Student: The target is a DUF721 domain-containing protein from Bacteria candidate phyla. Its site mixes greasy helical surfaces with lysines and acidic side chains, so how does a nanobody cover the former while accommodating the charges?

Target: MRKMKSFQELARKTLSQKFQGDRMLGSLALKVVKAFLGIKKKADHLVGEEEITGYLRFQTLFLKTSDQNYKIILFREKQKLLAAINEQFQALGYPQRVEDLRFK

Starting nanobody: QVQLVESGGGLVQPGGSLRLSCAASRSIAGMVVVGWYRQAPGKERESVASHFTAFDPDYADSVKGRFTISRDNAKNTVYLQMNSLKPEDTAVYYCTTFDIIEDKKSWGQGTQVTVSS

The two are predicted to dock like this:
């Protein structure tokens, strides 16, 4: 590991990467949730945007769905889902972590 | 797109064991679910084992206690250990993974397992 840049350049790059990373990581985290729900429905695909949407903000994945059964199962499996999301982040080389899932 | 290649199939006597391997063309560390399906002639494809990361593996009732799914992320390989094999286990076995990046399930080409005396 080598530091080749000024502190201010590194700080600015880190902030820019953080904002772009949060949107991308939110999409990845949501896809993990959609894959889990697809498996519970015994589907060969992710559940669609009409069934659940979401975004990552301040290390919390905010989810929106009108399906009460999804709310029940996602709340029940919350800690394992967070672990699955964070294992994927780690496996893909991202240092960020999701600490909570909440419904809007 | 990930490519999956199964190996380790073959002819085995009832009661025998086989270990299937599934090599992935890229890292499986980002694959949230891995699994095995099988299809016997004239029958529909059925799930045999699946593993959603951070959760316990799931197995079809017909193979519980005899089959074990595992993965080795360092070797980019998924395994299916098959013990106490029966003629009813005769099928083509397919490795699968869910490709979270491409939003779809990926399949291998399959490996034949034949259990016969």
């Amino acid at each position: 590991m080598r530091k080749m840049k000024s502190f201010q350049e590194l700080a600015r790059k880190t902030l820019s990467q953080k904002f772009q990373g949060d949107r991308m990581l939110g999409s990845l985290a949501l896809k993990v949730v959609k894959a889990f729900l697809g498996i519970k429905k015994k589907a060969d695909h992710l559940v669609g945007e009409e069934e659940i949407t979401g975004y990552l903000r301040f290390q919390t994945l905010f989810l929106k769905t009108s399906d009460q059964n999804y709310k029940i199962i996602l709340f029940r499996e919350k800690q394992k889902l967070l672990a699955a999301i964070n294992e994927q982040f780690q496996a893909l080389g991202y240092p960020q972590r999701v600490e909570d899932l909440r419904f809007k | 797109q990930v490519q999956l290649v199964e190996s380790g199939g073959g002819l085995v006597q009832p009661g025998g064991s086989l270990r299937l391997s599934c090599a992935a063309s890229r890292s499986i560390a980002g694959m949230v679910v891995v699994g095995w399906y099988r299809q016997a002639p004239g029958k529909e494809r059925e799930s045999v084992a699946s593993h959603f990361t951070a959760f316990d593996p799931d197995y079809a009732d017909s193979v519980k206690g005899r089959f074990t799914i595992s993965r080795d992320n360092a070797k980019n390989t998924v395994y299916l250990q098959m013990n106490s094999l029966k003629p009813e286990d005769t099928a083509v076995y397919y490795c699968t993974t869910f490709d979270i990046i491409e939003d779809k399930k990926s399949w291998g080409q399959g490996t034949q397992v034949t259990v016969s005396s």

Tutor: Structures and outcomes here all come from a prediction model, with nothing measured in a lab. Numbering is sequential along each chain, not by an antibody scheme.

Student: Does binding get worse or better with Phe98→Ile in the binder's CDR3?

Tutor: Most likely neither, so the starting design stays. The ring rests on the target's His45 and Leu46, while isoleucine only grazes Asp44 and Leu46. Those ring contacts seem dispensable here.

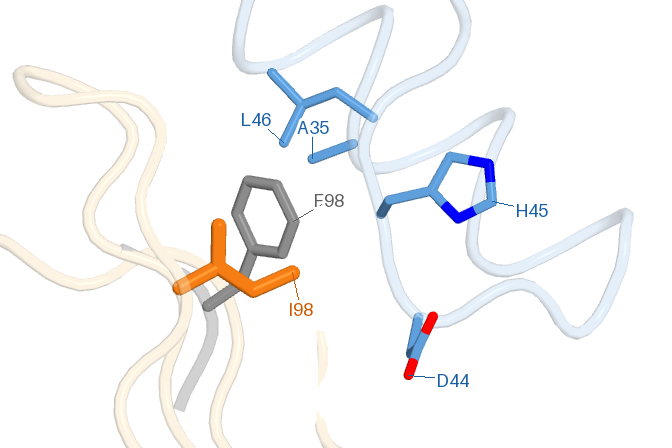
Phe98→Ile, with the old side chain gray, the new one orange, and target Ala35, Asp44, His45 and Leu46 blue. Only one of the repeated predictions is pictured each time, with dashes for its possible hydrogen bonds; the discussion ignores those that don't recur across predictions.

Student: Which way does Phe52→Tyr + Phe98→His + Lys105→Arg shift affinity?

Tutor: Downward; it likely drops sharply. In CDR2, Phe52 covers a hydrophobic patch, the target's Val32, Ala35, Phe36 and Ile39, while binder Lys105 pairs with target Asp44. The variant has no reliable placement. A hydroxyl may suit that patch poorly, but the mutations can't be separated.

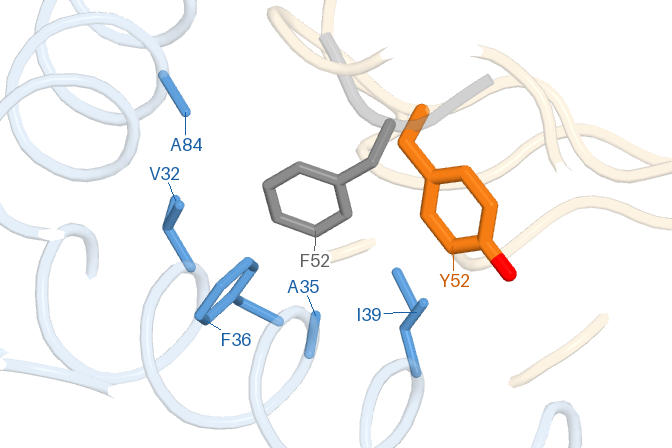
Phe52→Tyr near target Val32, Ala35, Phe36 and Ile39.

Student: Does Phe55→Gln compromise binding?

Tutor: Yes, badly, in the prediction. This CDR2 ring lies against the target's Phe36, Glu77, Lys80 and Leu81. Glutamine meets only Lys80 and Ala83, and the binder shifts, suggesting that the ring is a hydrophobic anchor.

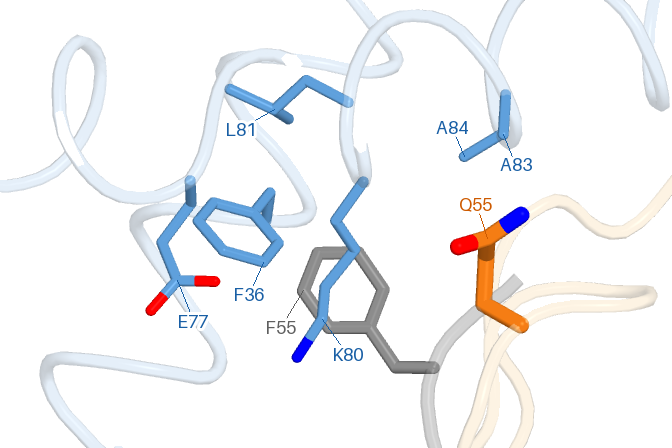
Phe55→Gln near target Phe36, Glu77, Lys80 and Leu81.

Student: Ile101→Arg would impair recognition. True?

Tutor: Not true; predicted recognition improves, making this the best design so far. In CDR3, isoleucine only brushes the target's Lys31, whereas arginine lies against Leu92. Binder framework residues also engage: Tyr37 hydrogen-bonds to the target's Ala43 backbone, and Arg45 pairs with Asp44. The benefit may be partly indirect.

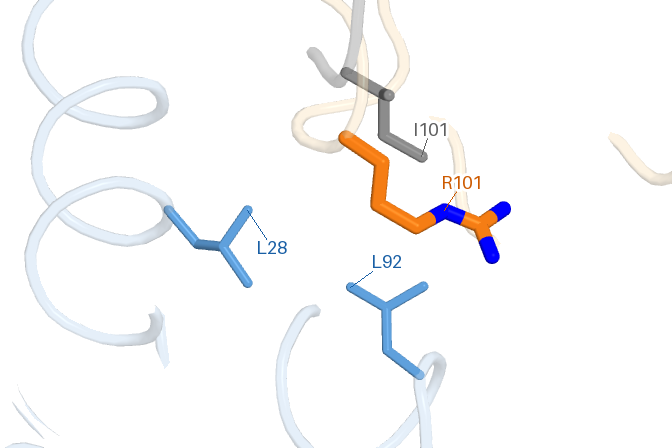
Ile101→Arg near target Leu28 and Leu92.

Student: Following Phe52→Ser, how does the binder compare with the best design so far?

Tutor: It is predicted to bind far worse, with no dependable docking arrangement. Serine is probably too small and polar to replace the ring on the target's patch around Phe36.

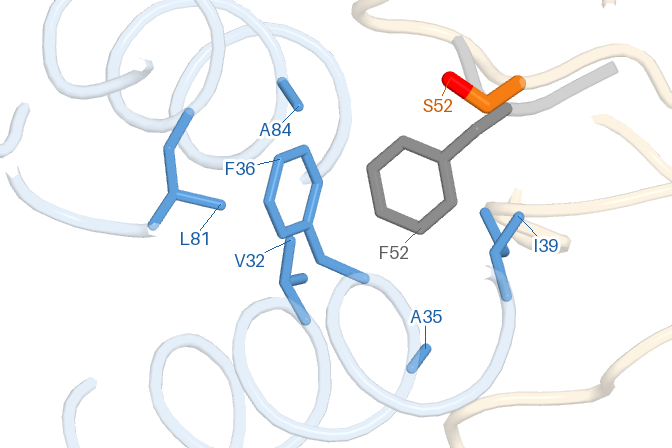
Phe52→Ser near target Val32, Ala35, Phe36 and Ile39.

Student: Is binding gained or reduced with Ser50→Val + Phe52→Trp?

Tutor: Greatly reduced, the model predicts. Valine, like serine, only skims the target's Ile39. Tryptophan keeps Ala35, Phe36 and Ile39 but loses the target's Val32, and binder Tyr37 loses its hydrogen bond. The larger ring may fit poorly, though it isn't tested alone.

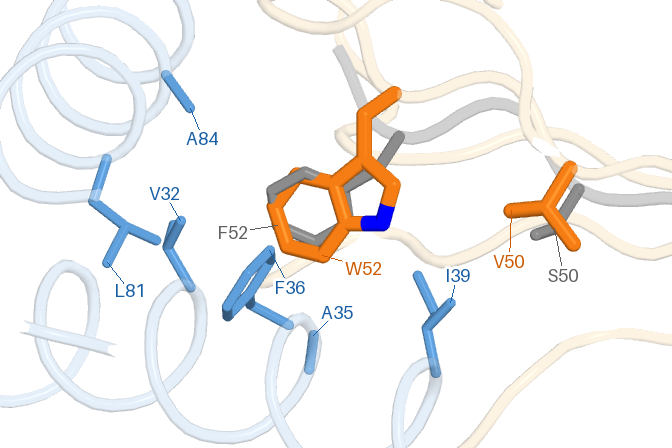
Ser50→Val + Phe52→Trp near target Val32, Ala35, Phe36 and Ile39.

Student: Is binding worse or better with Ile100→Glu?

Tutor: Much worse, most likely. This CDR3 isoleucine nestles among the target's Leu28, Lys31, Val32, Gln88 and Leu92, and its backbone hydrogen-bonds to Lys31. Glutamate loses that bond and makes only glancing contact. Despite the lysine, the pocket appears to want a nonpolar occupant.

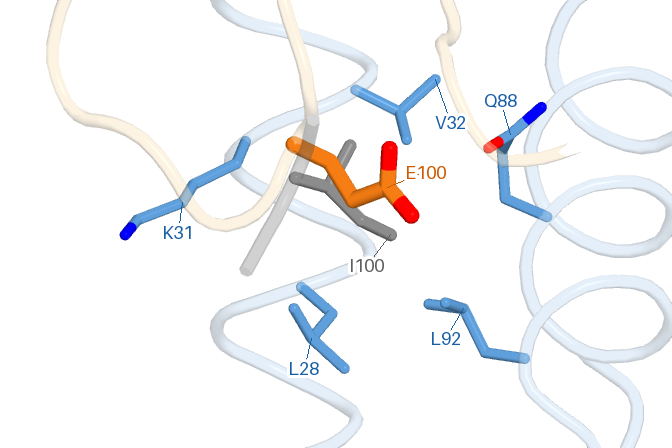
Ile100→Glu near target Leu28, Lys31, Val32, Gln88 and Leu92.

Student: Predict how Ala54→Leu + Glu102→Asp shifts affinity.

Tutor: Upward; it likely rises, and both mutations are kept. In CDR2, leucine retains alanine's contacts with the target's Ala83 and Ala84 and reaches Glu87. Position 102 keeps its backbone hydrogen bond to target Lys31, and binder Asp58 gains a salt bridge with Lys40. This trial alone can't apportion credit.

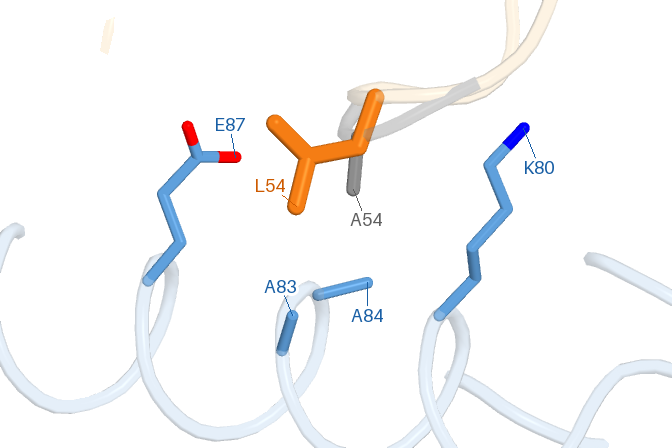
Ala54→Leu near target Lys80, Ala83, Ala84 and Glu87.

Student: Does Leu54→Ala compromise binding relative to the best design so far?

Tutor: Yes, predicted binding weakens, so leucine stays. Alanine loses the contact with target Glu87, and binder Asp58 loses its salt bridge. With Asp102 still present, this isolates a benefit from leucine, perhaps because its longer side chain seats CDR2 better.

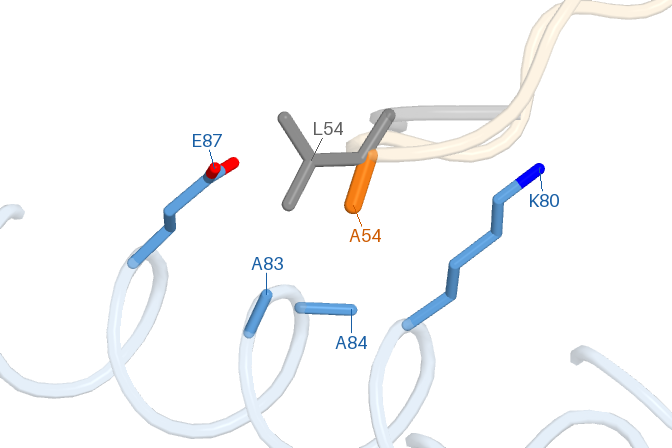
Leu54→Ala near target Lys80, Ala83, Ala84 and Glu87.

Student: Gly30→Val + Phe52→Met + Asp102→Gln would impair recognition. True?

Tutor: Not true; recognition is predicted to improve, and all three carry forward. In CDR1, glycine hardly meets the target's Gln88, while valine rests on Ala91. Flexible, nonpolar methionine covers the ring's patch, trading target Leu81 for Ile39. Gln102 keeps the backbone bond, and binder Tyr59's backbone gains one to target Lys42. No mutation earns individual credit.

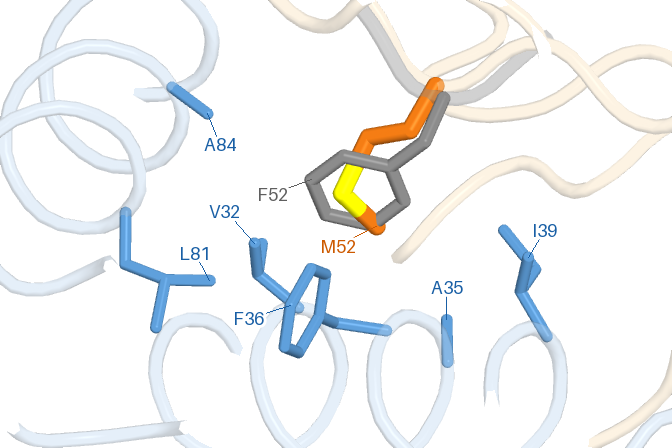
Phe52→Met near target Val32, Ala35, Phe36, Ile39 and Leu81.

Student: Following Tyr59→Lys + Arg101→Pro + Lys105→Asp, how does the binder compare?

Tutor: Its predicted binding is far worse. Position 59 still bonds to the target's Lys42 and 101 still touches Leu92, but 105 moves from Asp44 to His45, and binder Gln102 loses its bond to Lys31. Proline may distort CDR3, or Asp44 may repel the new aspartate.

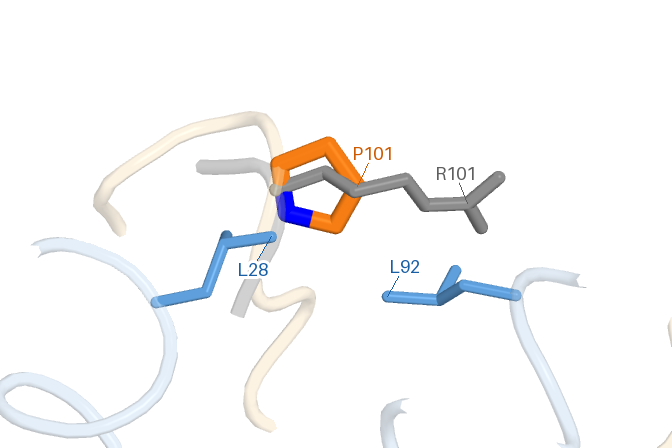
Arg101→Pro near target Leu28 and Leu92.

Student: Is binding gained or reduced with Val32→Ile + Met52→Trp + Tyr59→Phe?

Tutor: Sharply reduced, by prediction, and no convincing complex emerges. The binder's Val32, in CDR1, normally touches the target's Val32 and Gln88. Enlarging both it and Met52 could crowd their shared surface, though Phe59 may also contribute.

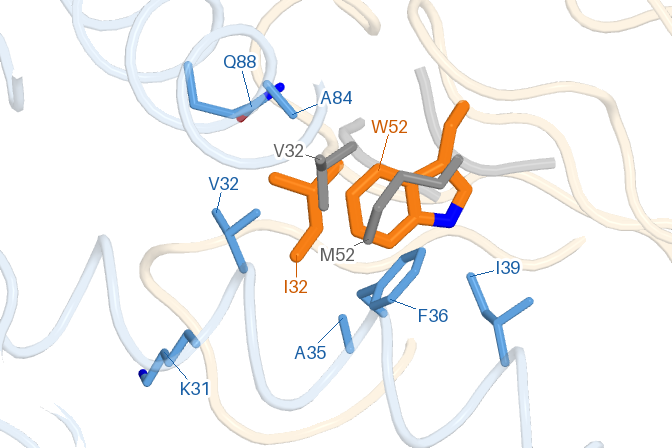
Val32→Ile + Met52→Trp near target Val32, Ala35, Phe36 and Gln88.

Student: Does binding get worse or better with Asp58→Ser + Phe98→Tyr + Ile100→Ser?

Tutor: Far worse, most likely. In CDR2, Ser58 gives up salt bridges to the target's Lys40 and Lys42. Tyr98 keeps Ala35 and Leu46 but loses Lys31, and Ser100 scarcely fills isoleucine's pocket. Lost charge pairing and lost hydrophobic contact could both matter.

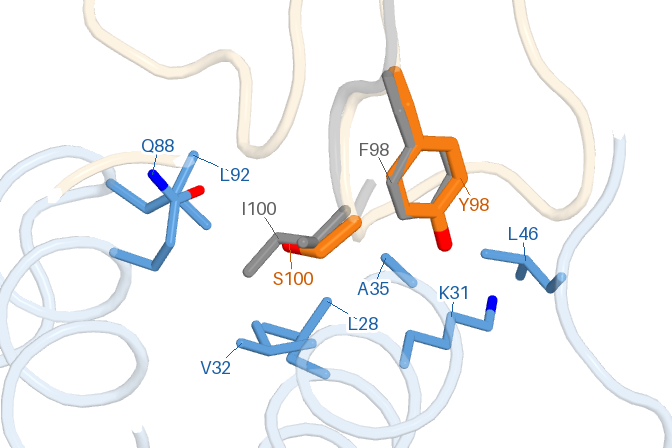
Phe98→Tyr + Ile100→Ser near target Leu28, Lys31, Ala35, Leu46 and Leu92.

Student: In which direction does Ile100→Ala shift affinity?

Tutor: Downward; it likely drops. Alanine only brushes the pocket and no longer reaches the target's Leu92. Being nonpolar seems insufficient without isoleucine's bulk.

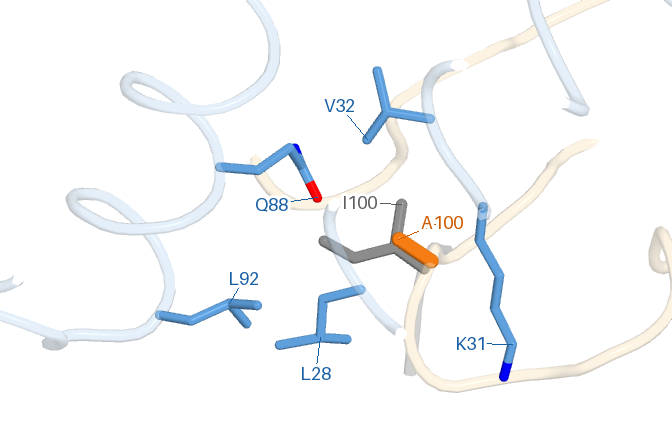
Ile100→Ala near target Leu28, Lys31, Val32, Gln88 and Leu92.

Student: Does Thr53→Asp compromise binding?

Tutor: Yes, severely, according to the model. This CDR2 threonine hydrogen-bonds to the target's Glu87, whereas aspartate holds no lasting contact. Replacing a hydroxyl donor with a carboxylate probably turns attraction into repulsion.

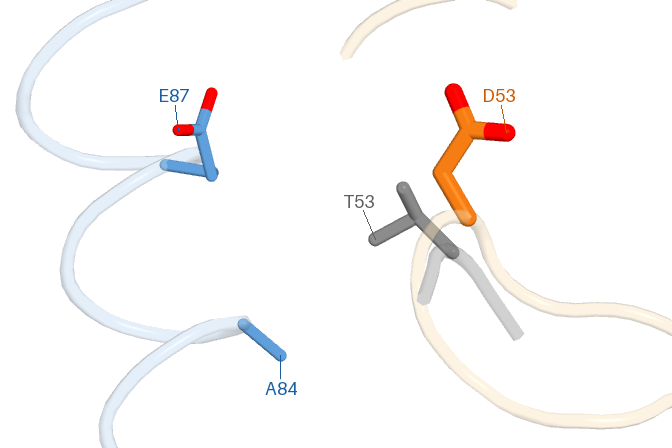
Thr53→Asp near target Ala84 and Glu87.

Student: Leu54→Met + Phe55→Leu + Ile100→Tyr would impair recognition. True?

Tutor: True; predicted recognition suffers greatly, and the binder can't be placed with any certainty. Leucine removes the ring beside target Phe36, tyrosine may overfill the pocket by Leu28, and methionine alters the contact at Ala83. Any could contribute.

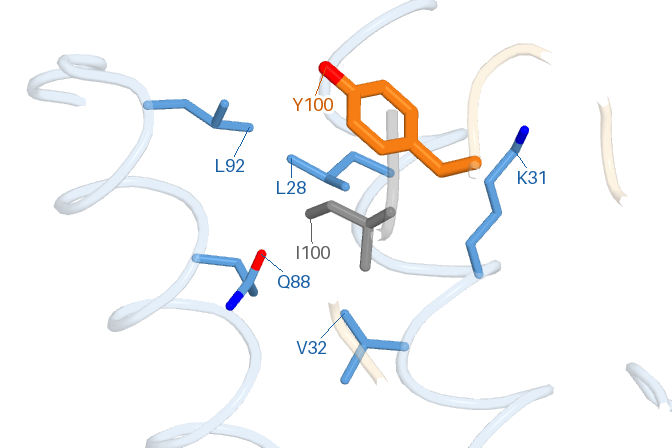
Ile100→Tyr near target Leu28, Lys31, Val32, Gln88 and Leu92.

Student: Following Met52→Phe + Leu54→Arg + Arg101→Tyr, how does the binder compare?

Tutor: It is expected to bind much worse. Arg54 forms a salt bridge with the target's Glu87, and Tyr101 adds Leu28 to its Leu92 contact. However, binder positions 50, 52 and 58 all lose target Ile39, and Tyr37 loses its hydrogen bond. Phe52 serves in earlier designs, so the cause is unclear.

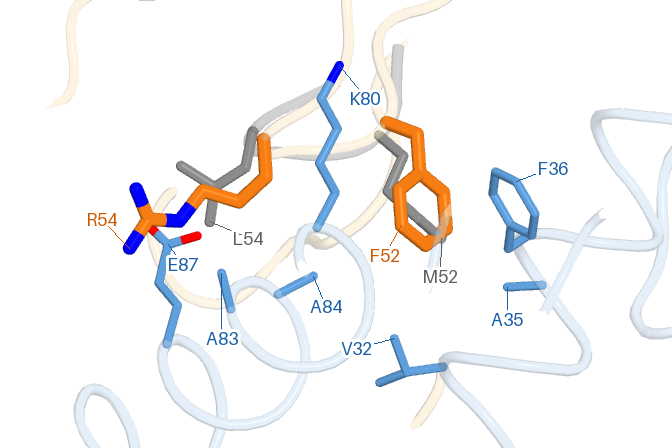
Met52→Phe + Leu54→Arg near target Val32, Phe36, Ala83 and Glu87.

Student: Is binding gained or reduced with Met52→Gly + Phe55→Gln + Gln102→Trp?

Tutor: Heavily reduced in the prediction, with no trustworthy binding mode. Both nonpolar side chains against the target's Phe36 disappear. Gln55 is already damaging alone, so little can be inferred about Trp102.

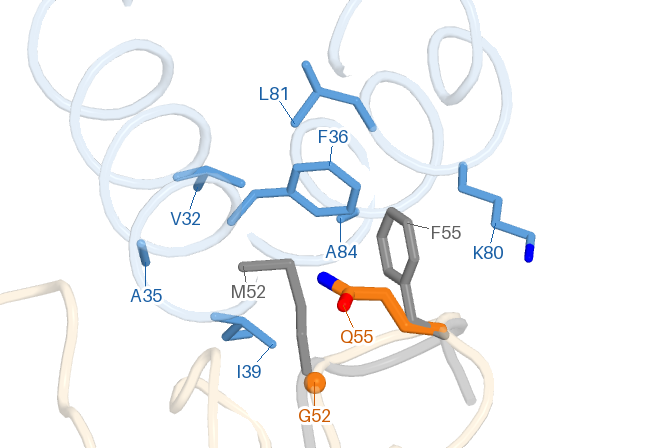
Met52→Gly + Phe55→Gln near target Phe36, Ile39, Lys80 and Leu81.

Student: Is binding worse or better with Val30→His + Asp58→Gln?

Tutor: Worse, most likely. His30 exchanges valine's contact with the target's Ala91 for a backbone hydrogen bond to Gln88. Neutral Gln58 still touches Ile39 but loses the salt bridges to Lys40 and Lys42, a plausible cost that isn't isolated here.

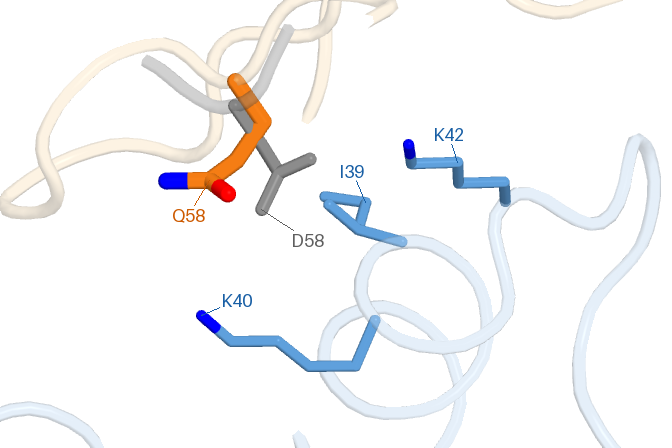
Asp58→Gln near target Ile39, Lys40 and Lys42.

Student: Which design comes out best overall?

Tutor: The one carrying Gly30→Val + Phe52→Met + Ala54→Leu + Ile101→Arg + Glu102→Gln. It is predicted to bind far better than the start, with a confidently modelled interface.

Its sequence: QVQLVESGGGLVQPGGSLRLSCAASRSIAVMVVVGWYRQAPGKERESVASHMTLFDPDYADSVKGRFTISRDNAKNTVYLQMNSLKPEDTAVYYCTTFDIRQDKKSWGQGTQVTVSS

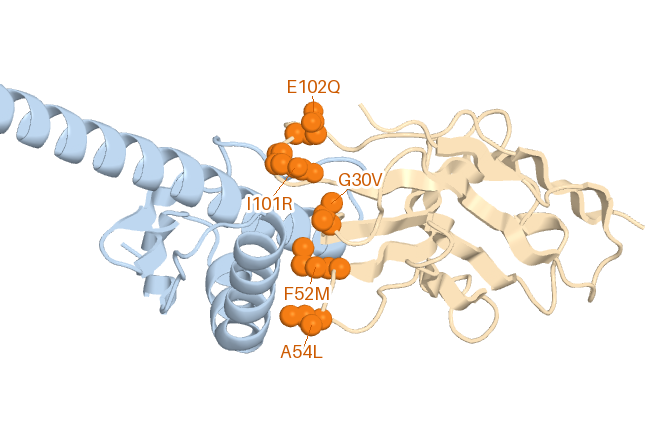
The final complex, target pale blue and binder pale orange, with side chains that differ from the start as orange spheres.

Student: So what does this target want from a binder?

Tutor: The predictions favor a hydrophobic core: methionine or phenylalanine at binder position 52 and phenylalanine at 55, both against the target's Phe36, and isoleucine at 100 between Leu28 and Leu92. Leucine beats alanine at 54, and arginine beats isoleucine at 101.

Around that core, they favor the binder's Thr53 hydrogen-bonding to target Glu87 and, less certainly, Asp58 pairing with Lys40 and Lys42. Binder position 102 bonds through its backbone and accepts several polar side chains.

They argue against small or polar replacements in the core, acids at 53 or 100, and probably tryptophan at 52.